The binder covered a surface made mostly of loops on a YecR-like lipoprotein from Pseudomonadota, where exposed hydrophobic side chains lie beside a glycine-rich stretch and neighbouring strands. Every structure and every effect on binding described here was predicted by computation, not measured.

Target sequence: MKKTTISLAFISILLGGCSTTKDWSATGGSKADGVIRLSYEFGQFELPQVSEEQAILLAARRCAVWGYTHAEAFGGMTKQCNMPDGFGGCSNWIVTKEYQCTGSTAQ

Starting binder, an 83-residue helical miniprotein: NNQEEEERRVFQILRMVLQFAQRVLRLIEQGRRMDDLTLDSLRYLRRMLRNIRRRFPHNPEIQRIVRDLLRMVEYLIRRIQQQ

Backbone model:
């Protein structure tokens, strides 16, 4: 068996300094249109990591309150600057994605 | 003074830009496909660097660092557009 001498402490230091996991949160929508809006925020020097599975489950739960059974992504992501950085860039971003509620209960 | 403090903040920002750009480069070299959000972040950093260049014309060290960072950021933008 080949032995690998990779130090876990070395790898952990690199990972802890660079990336952040973000959760989608419900930030709006329209019951009339059957649309759920999810968002997350990140800083200008972050490479955020998000989960489509987490987003779909959250959107479906919100859709279920209105009597739908599923949620499907509707359009692409949009990115807006929440806080300018003073030099013509952006220090904090908001990402938004909308989900269409679909399906209904047999009742 | 006020200008010297502002220049110290700019050097700190430029260091953070370098670290971020190096991290993106490493991910690309490892085969990671970069997304449109990262591409857009790089475009905003490019704009920020151009503004810093314009606002500190009298500081040759800032000018040199910004020139080098712009070359790196513009390379990353092209690389991601072509992936």
């Amino acid at each position: 068996m080949k032995k690998t001498t990779i130090s876990l402490a070395f790898i952990s230091i690199l990972l802890g300094g660079c990336s952040t996991t973000k959760d989608w949160s419900a930030t709006g929508g329209s019951k009339a249109d059957g649309v759920i809006r999810l968002s997350y925020e990140f800083g200008q020097f972050e490479l955020p990591q998000v989960s489509e599975e987490q987003a779909i489950l959250l959107a479906a739960r919100r859709c279920a309150v209105w009597g739908y059974t599923h949620a499907e992504a509707f359009g692409g992501m949009t990115k807006q600057c929440n806080m300018p950085d003073g030099f013509g860039g952006c220090s904090n971003w908001i990402v938004t994605k909308e989900y269409q509620c679909t399906g209904s209960t047999a009742q | 003074n006020n200008q010297e403090e502002e220049e110290r903040r700019v050097f700190q920002i430029l260091r953070m830009v370098l670290q971020f750009a190096q991290r993106v480069l490493r991910l690309i070299e490892q085969g990671r496909r970069m997304d449109d959000l990262t591409l857009d972040s790089l475009r905003y950093l490019r704009r920020m660097l151009r503004n810093i260049r314009r606002r500190f014309p009298h500081n040759p060290e800032i000018q040199r660092i910004v020139r080098d960072l712009l070359r790196m950021v513009e390379y990353l933008i092209r690389r991601i557009q072509q992936q």

The binder's first helix lay across target F45 and L47, and its second reached target K79, W93 and V95 on the strands. Both helices surrounded target F87, which projected from the glycine-rich loop. Each mutant was made from the best design so far, called the template.

## Mutant 1: I52Y

Binder I52, on helix 2, rested against target F87. The substitution I52Y was predicted to be strongly deleterious, and no reliable pose emerged. With no new contacts to inspect, a reasonable guess is that tyrosine took up room that the target's ring needed.

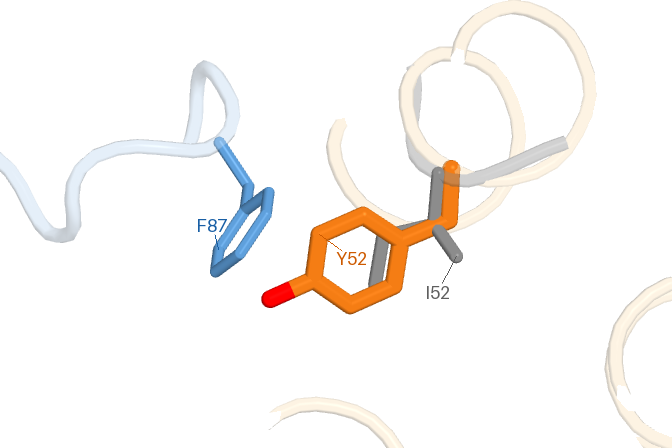
I52Y near target F87, laid onto the template's pose, with the old side chain gray, the new one orange and the target blue. Dashes in these pictures mark polar contacts in a single prediction; only those that persist from model to model count as bonds in the text.

## Mutant 2: S41N

S41N replaced a helix 2 serine that hydrogen-bonded to target K79. It was predicted to be neutral, and the template stayed. The asparagine bonded to target W93 instead, apparently trading one polar contact for another of similar worth.

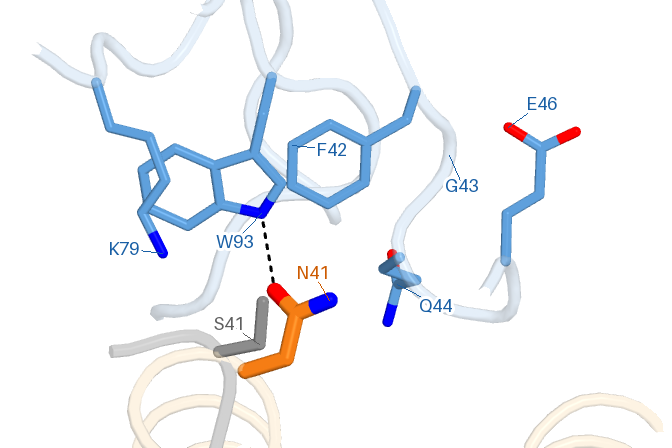
S41N with nearby target residues, including K79 and W93.

## Mutant 3: I13L

On helix 1, I13L moved the branch point of a side chain that touched target F87. This was predicted to improve binding, and the mutant became the template. Leucine kept that contact and also reached target F45, so bridging the two rings may have helped in this setting.

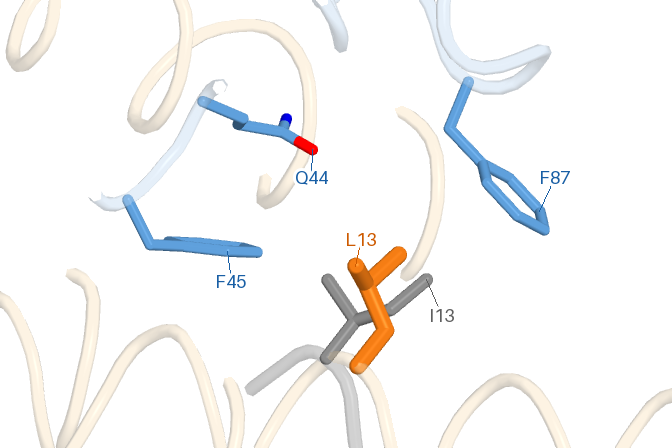
I13L with target Q44, F45 and F87.

## Mutant 4: M16I and R32S

Binder M16 lay against target F45, while R32, in a binder loop, only grazed target S19 and Q49. With M16I and R32S, the design ranked far worse and could not be placed confidently on the target. A β-branched side chain might have crowded target F45, although the loop substitution could also have been responsible. Neither was kept.

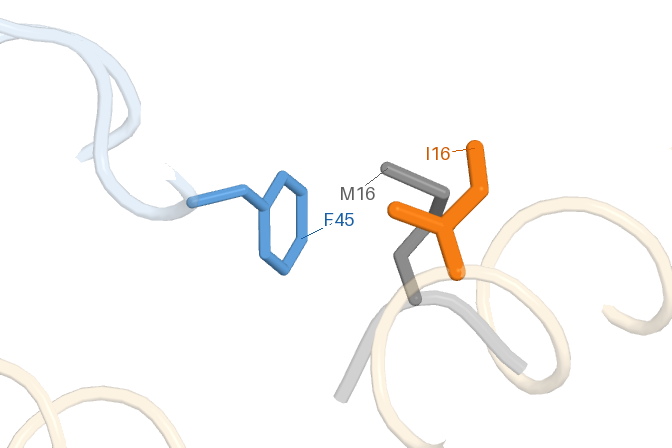
M16I beside target F45.

## Mutant 5: V17I and R23M

V17I enlarged a valine touching target F45, and R23M replaced an arginine hydrogen-bonded to the backbone of the same residue. The pair was predicted to bind more weakly and was dropped. Isoleucine still met target F45, methionine lay against target C18 and L47, and binder M48 gained target G89. These contacts perhaps failed to repay the lost hydrogen bond, or the extra bulk at position 17 fitted poorly.

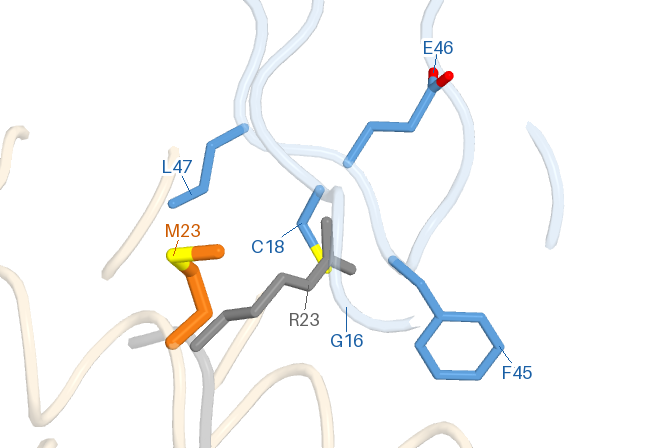
R23M with target C18, F45, E46 and L47.

## Mutant 6: M16G and Y44D

M16G removed the side chain lying against target F45, while Y44D replaced a ring that covered target G89, C90 and W93. Together they were predicted to be beneficial, and both entered the template.

Glycine hardly met target F45, whereas aspartate stayed against target G89 and W93 and hydrogen-bonded to the C90 backbone. Binder E6 and R9 now reached target F87, though binder R47 lost its bond to the target G88 backbone. A short carboxylate suits an exposed backbone amide, and glycine may have made room for the target's ring, but their contributions cannot be separated.

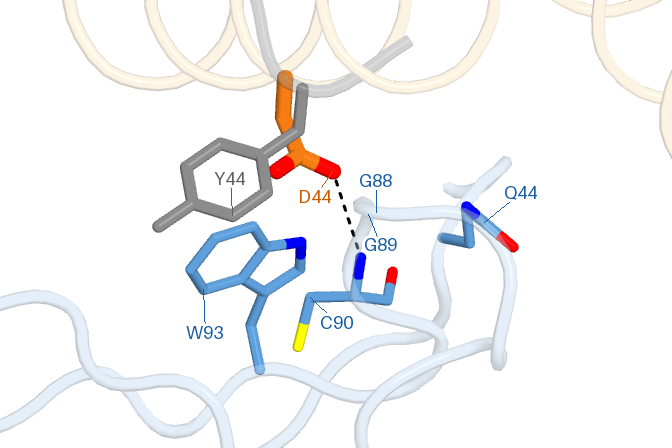
Y44D with target G88, G89, C90 and W93.

## Mutant 7: L37F and D44E

L37F altered a leucine touching target K79 and V95, and D44E lengthened the aspartate bonded to the target C90 backbone. The mutant was far inferior by the score and was discarded. Phenylalanine added target M77, but glutamate kept only target W93 and lost the backbone bond. Binder R23 and V24 also came away from target L47. The larger side chains may have shifted the helices on the surface.

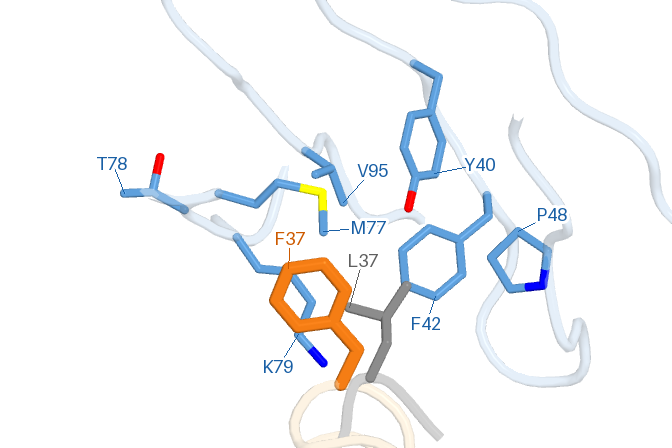
L37F among target residues including F42, M77, K79 and V95.

## Mutant 8: F20K and Q30D

Binder F20 spanned target F45 and L47, whereas binder Q30 had no persistent partner. Combining F20K with Q30D was predicted to impair binding severely, so the template stood. Lysine still touched both target residues and even hydrogen-bonded to the backbone of target Q44 and E46. Most likely those bonds could not offset replacing a ring with a charge on a hydrophobic patch, though Q30D was not tested alone.

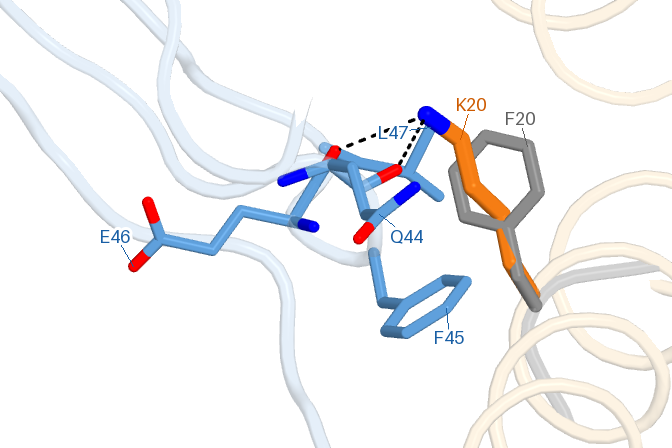
F20K with target Q44, F45, E46 and L47, the old binder laid onto the new pose.

## Mutant 9: L13I and Y75D

L13I reverted the leucine bridging target F45 and F87, and Y75D changed a helix 3 residue with no lasting target contact. The ranking was essentially unchanged, and neither was adopted. Isoleucine retained only target F87, while binder L37 moved from target K79 and V95 to P48. The contacts do not explain why losing the bridge cost so little.

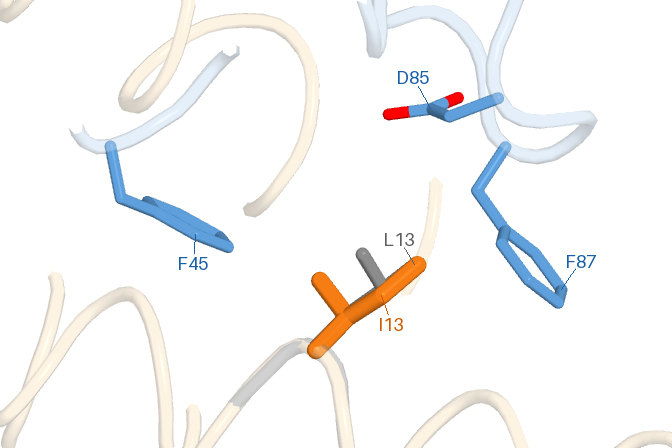
L13I with target F45, D85 and F87, the old binder laid onto the new pose.

## Mutant 10: L13I

Here L13I was made alone, again replacing the leucine between target F45 and F87. It too was predicted to be neutral, and leucine stayed. The contact with target F45 disappeared, while binder D44 formed a salt bridge with target K79. Y75D had therefore probably masked nothing, and leucine's earlier advantage seems to have depended on the surrounding sequence, since changed at positions 16 and 44.

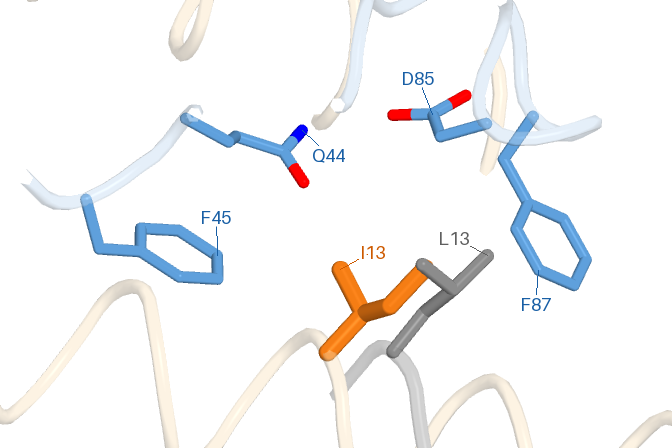
L13I with target Q44, F45, D85 and F87.

## Mutant 11: V17F and T38S

Binder V17 touched target F45, and binder T38 touched target L47. The mutant carrying V17F and T38S was predicted to bind much more weakly and was set aside. Phenylalanine remained against target F45, but serine scarcely reached L47. New salt bridges from binder D40 and D44 to target K79 did not rescue it. Crowding at position 17, loss of the threonine methyl, or both could account for this.

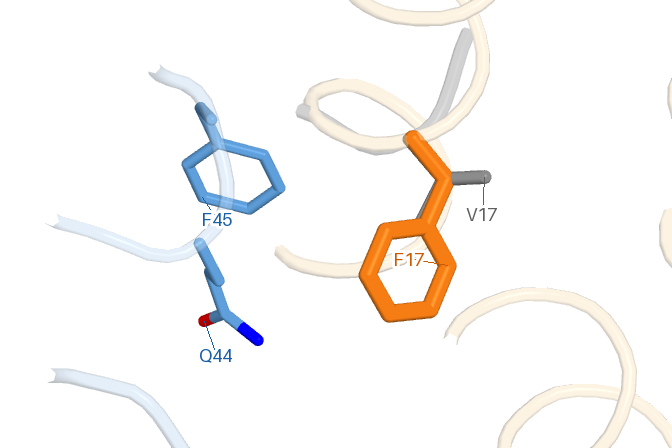
V17F with target Q44 and F45.

## Mutant 12: R9K and N51K

R9K and N51K changed two binder residues touching target F87, the asparagine also bonding to its backbone. The predicted effect was neutral, leaving the template as it was. Binder K9 kept its contact with the ring, and K51 transferred both its packing and its backbone bond to target G88. The asparagine's particular bond thus appeared replaceable.

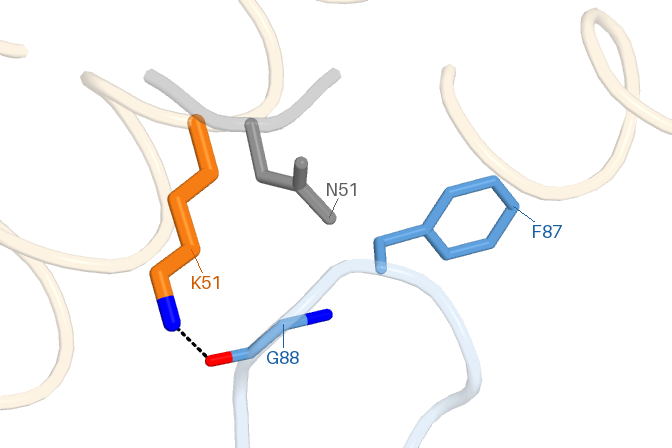
N51K with target F87 and G88.

## Mutant 13: F20Y and N51G

F20Y added a hydroxyl to the ring over target F45 and L47, and N51G removed the side chain bonded to the target F87 backbone. This mutant ranked better and became the template. Tyrosine kept both hydrophobic partners, glycine only brushed target F87, and binder E6 and R9 lost touch with that ring. No new contact explains the gain, and neither substitution can be credited alone.

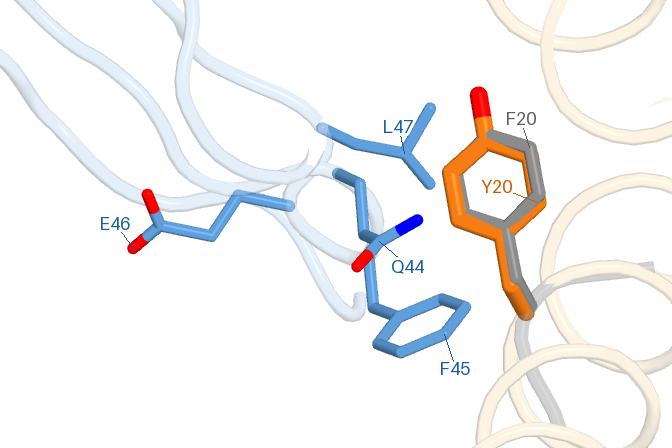
F20Y with target Q44, F45, E46 and L47.

## Mutant 14: G16V and V17I

Binder G16 was only marginally in contact with target F45, while V17 sat against it. Enlarging both, through G16V and V17I, was predicted to be highly deleterious, and both were rejected. No dependable pose was found. Taken with mutants 4, 5 and 11, this suggested little room for branching at position 16 or added bulk at 17, although each of those mutants also carried two substitutions.

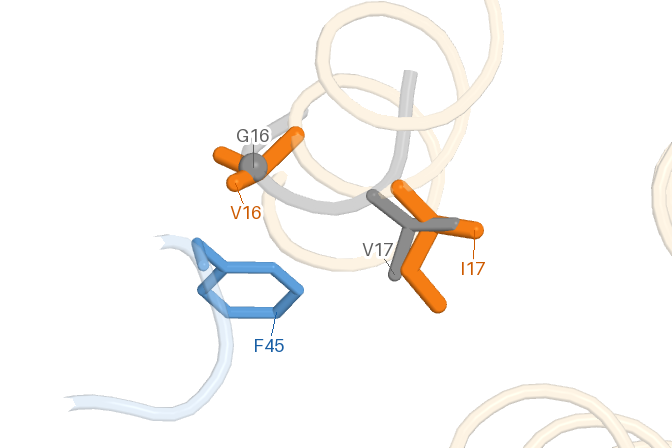
G16V and V17I beside target F45.

## Mutant 15: T38W

In this template, binder T38 only skimmed target L47. The single substitution T38W ranked far worse, so threonine stayed. Tryptophan did make contact with target L47, but binder V24 lost its own contact there. The indole probably wedged helix 1 away from that part of the surface.

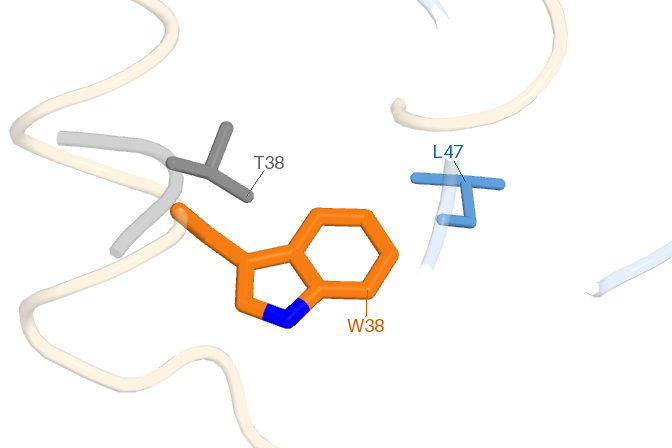
T38W beside target L47.

## Mutant 16: R55V

R55V replaced a helix 2 arginine that lay along target F87 and hydrogen-bonded to the target G86 backbone. The mutant was about level by the score and was not carried forward. Valine kept the ring contact without the bond, suggesting that nonpolar contact was enough here.

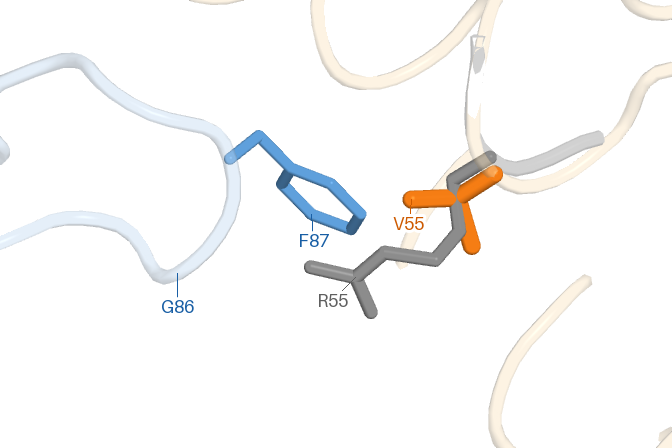
R55V with target G86 and F87.

## Mutant 17: V17T and L37I

V17T put a hydroxyl into the side chain against target F45, and L37I reshaped a leucine touching target F42 and K79. The pair was predicted to leave binding about the same, and the template was retained. Threonine made only glancing contact with target F45, isoleucine met target F42, M77 and V95, and binder M48 lost target F87. Both substitutions roughly preserved size, which may be why they were tolerated.

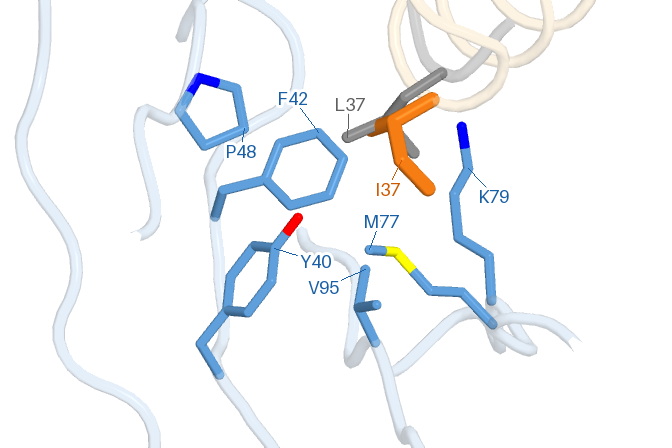
L37I among target residues including F42, M77, K79 and V95.

## The resulting design and what the target favors

The best design was mutant 13, which carried I13L, M16G, F20Y, Y44D and N51G. It ranked far better than the starting binder, and its interface was predicted with confidence.

Final sequence: NNQEEEERRVFQLLRGVLQYAQRVLRLIEQGRRMDDLTLDSLRDLRRMLRGIRRRFPHNPEIQRIVRDLLRMVEYLIRRIQQQ

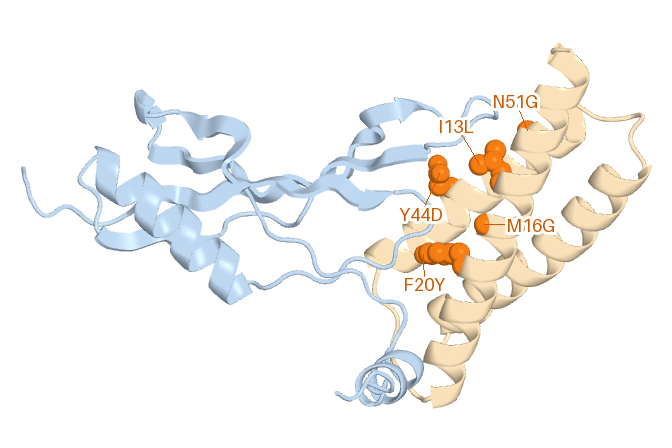
The final complex, with the target pale blue, the binder pale orange and the side chains that differ from the start as orange spheres.

The predictions favored a close hydrophobic fit around the target's exposed loop residues. Target F87 was enclosed by binder V10, L13, M48, I52, R55 and F56, with an aliphatic residue much preferred to tyrosine at 52. Target F45 and L47 were covered by binder L13, V17, Y20, V24 and L45, while binder R23 bonded to the target F45 backbone. The better designs had an aromatic ring at 20, glycine at 16 and a valine-sized residue at 17, although these preferences rest on paired substitutions.

On helix 2, the predictions favored a medium aliphatic residue at 37, threonine at 38 and aspartate at 44, which reached the target C90 backbone despite the like charge of target D85 nearby. Binder D40 paired with target K79, while the hydrogen bonds from binder positions 41, 51 and 55 appeared replaceable or dispensable. The changes to avoid were large aromatics at 38 and 52 and, less certainly, β-branching at 16, extra bulk at 17 or 37, lysine at 20, methionine at 23 and glutamate at 44.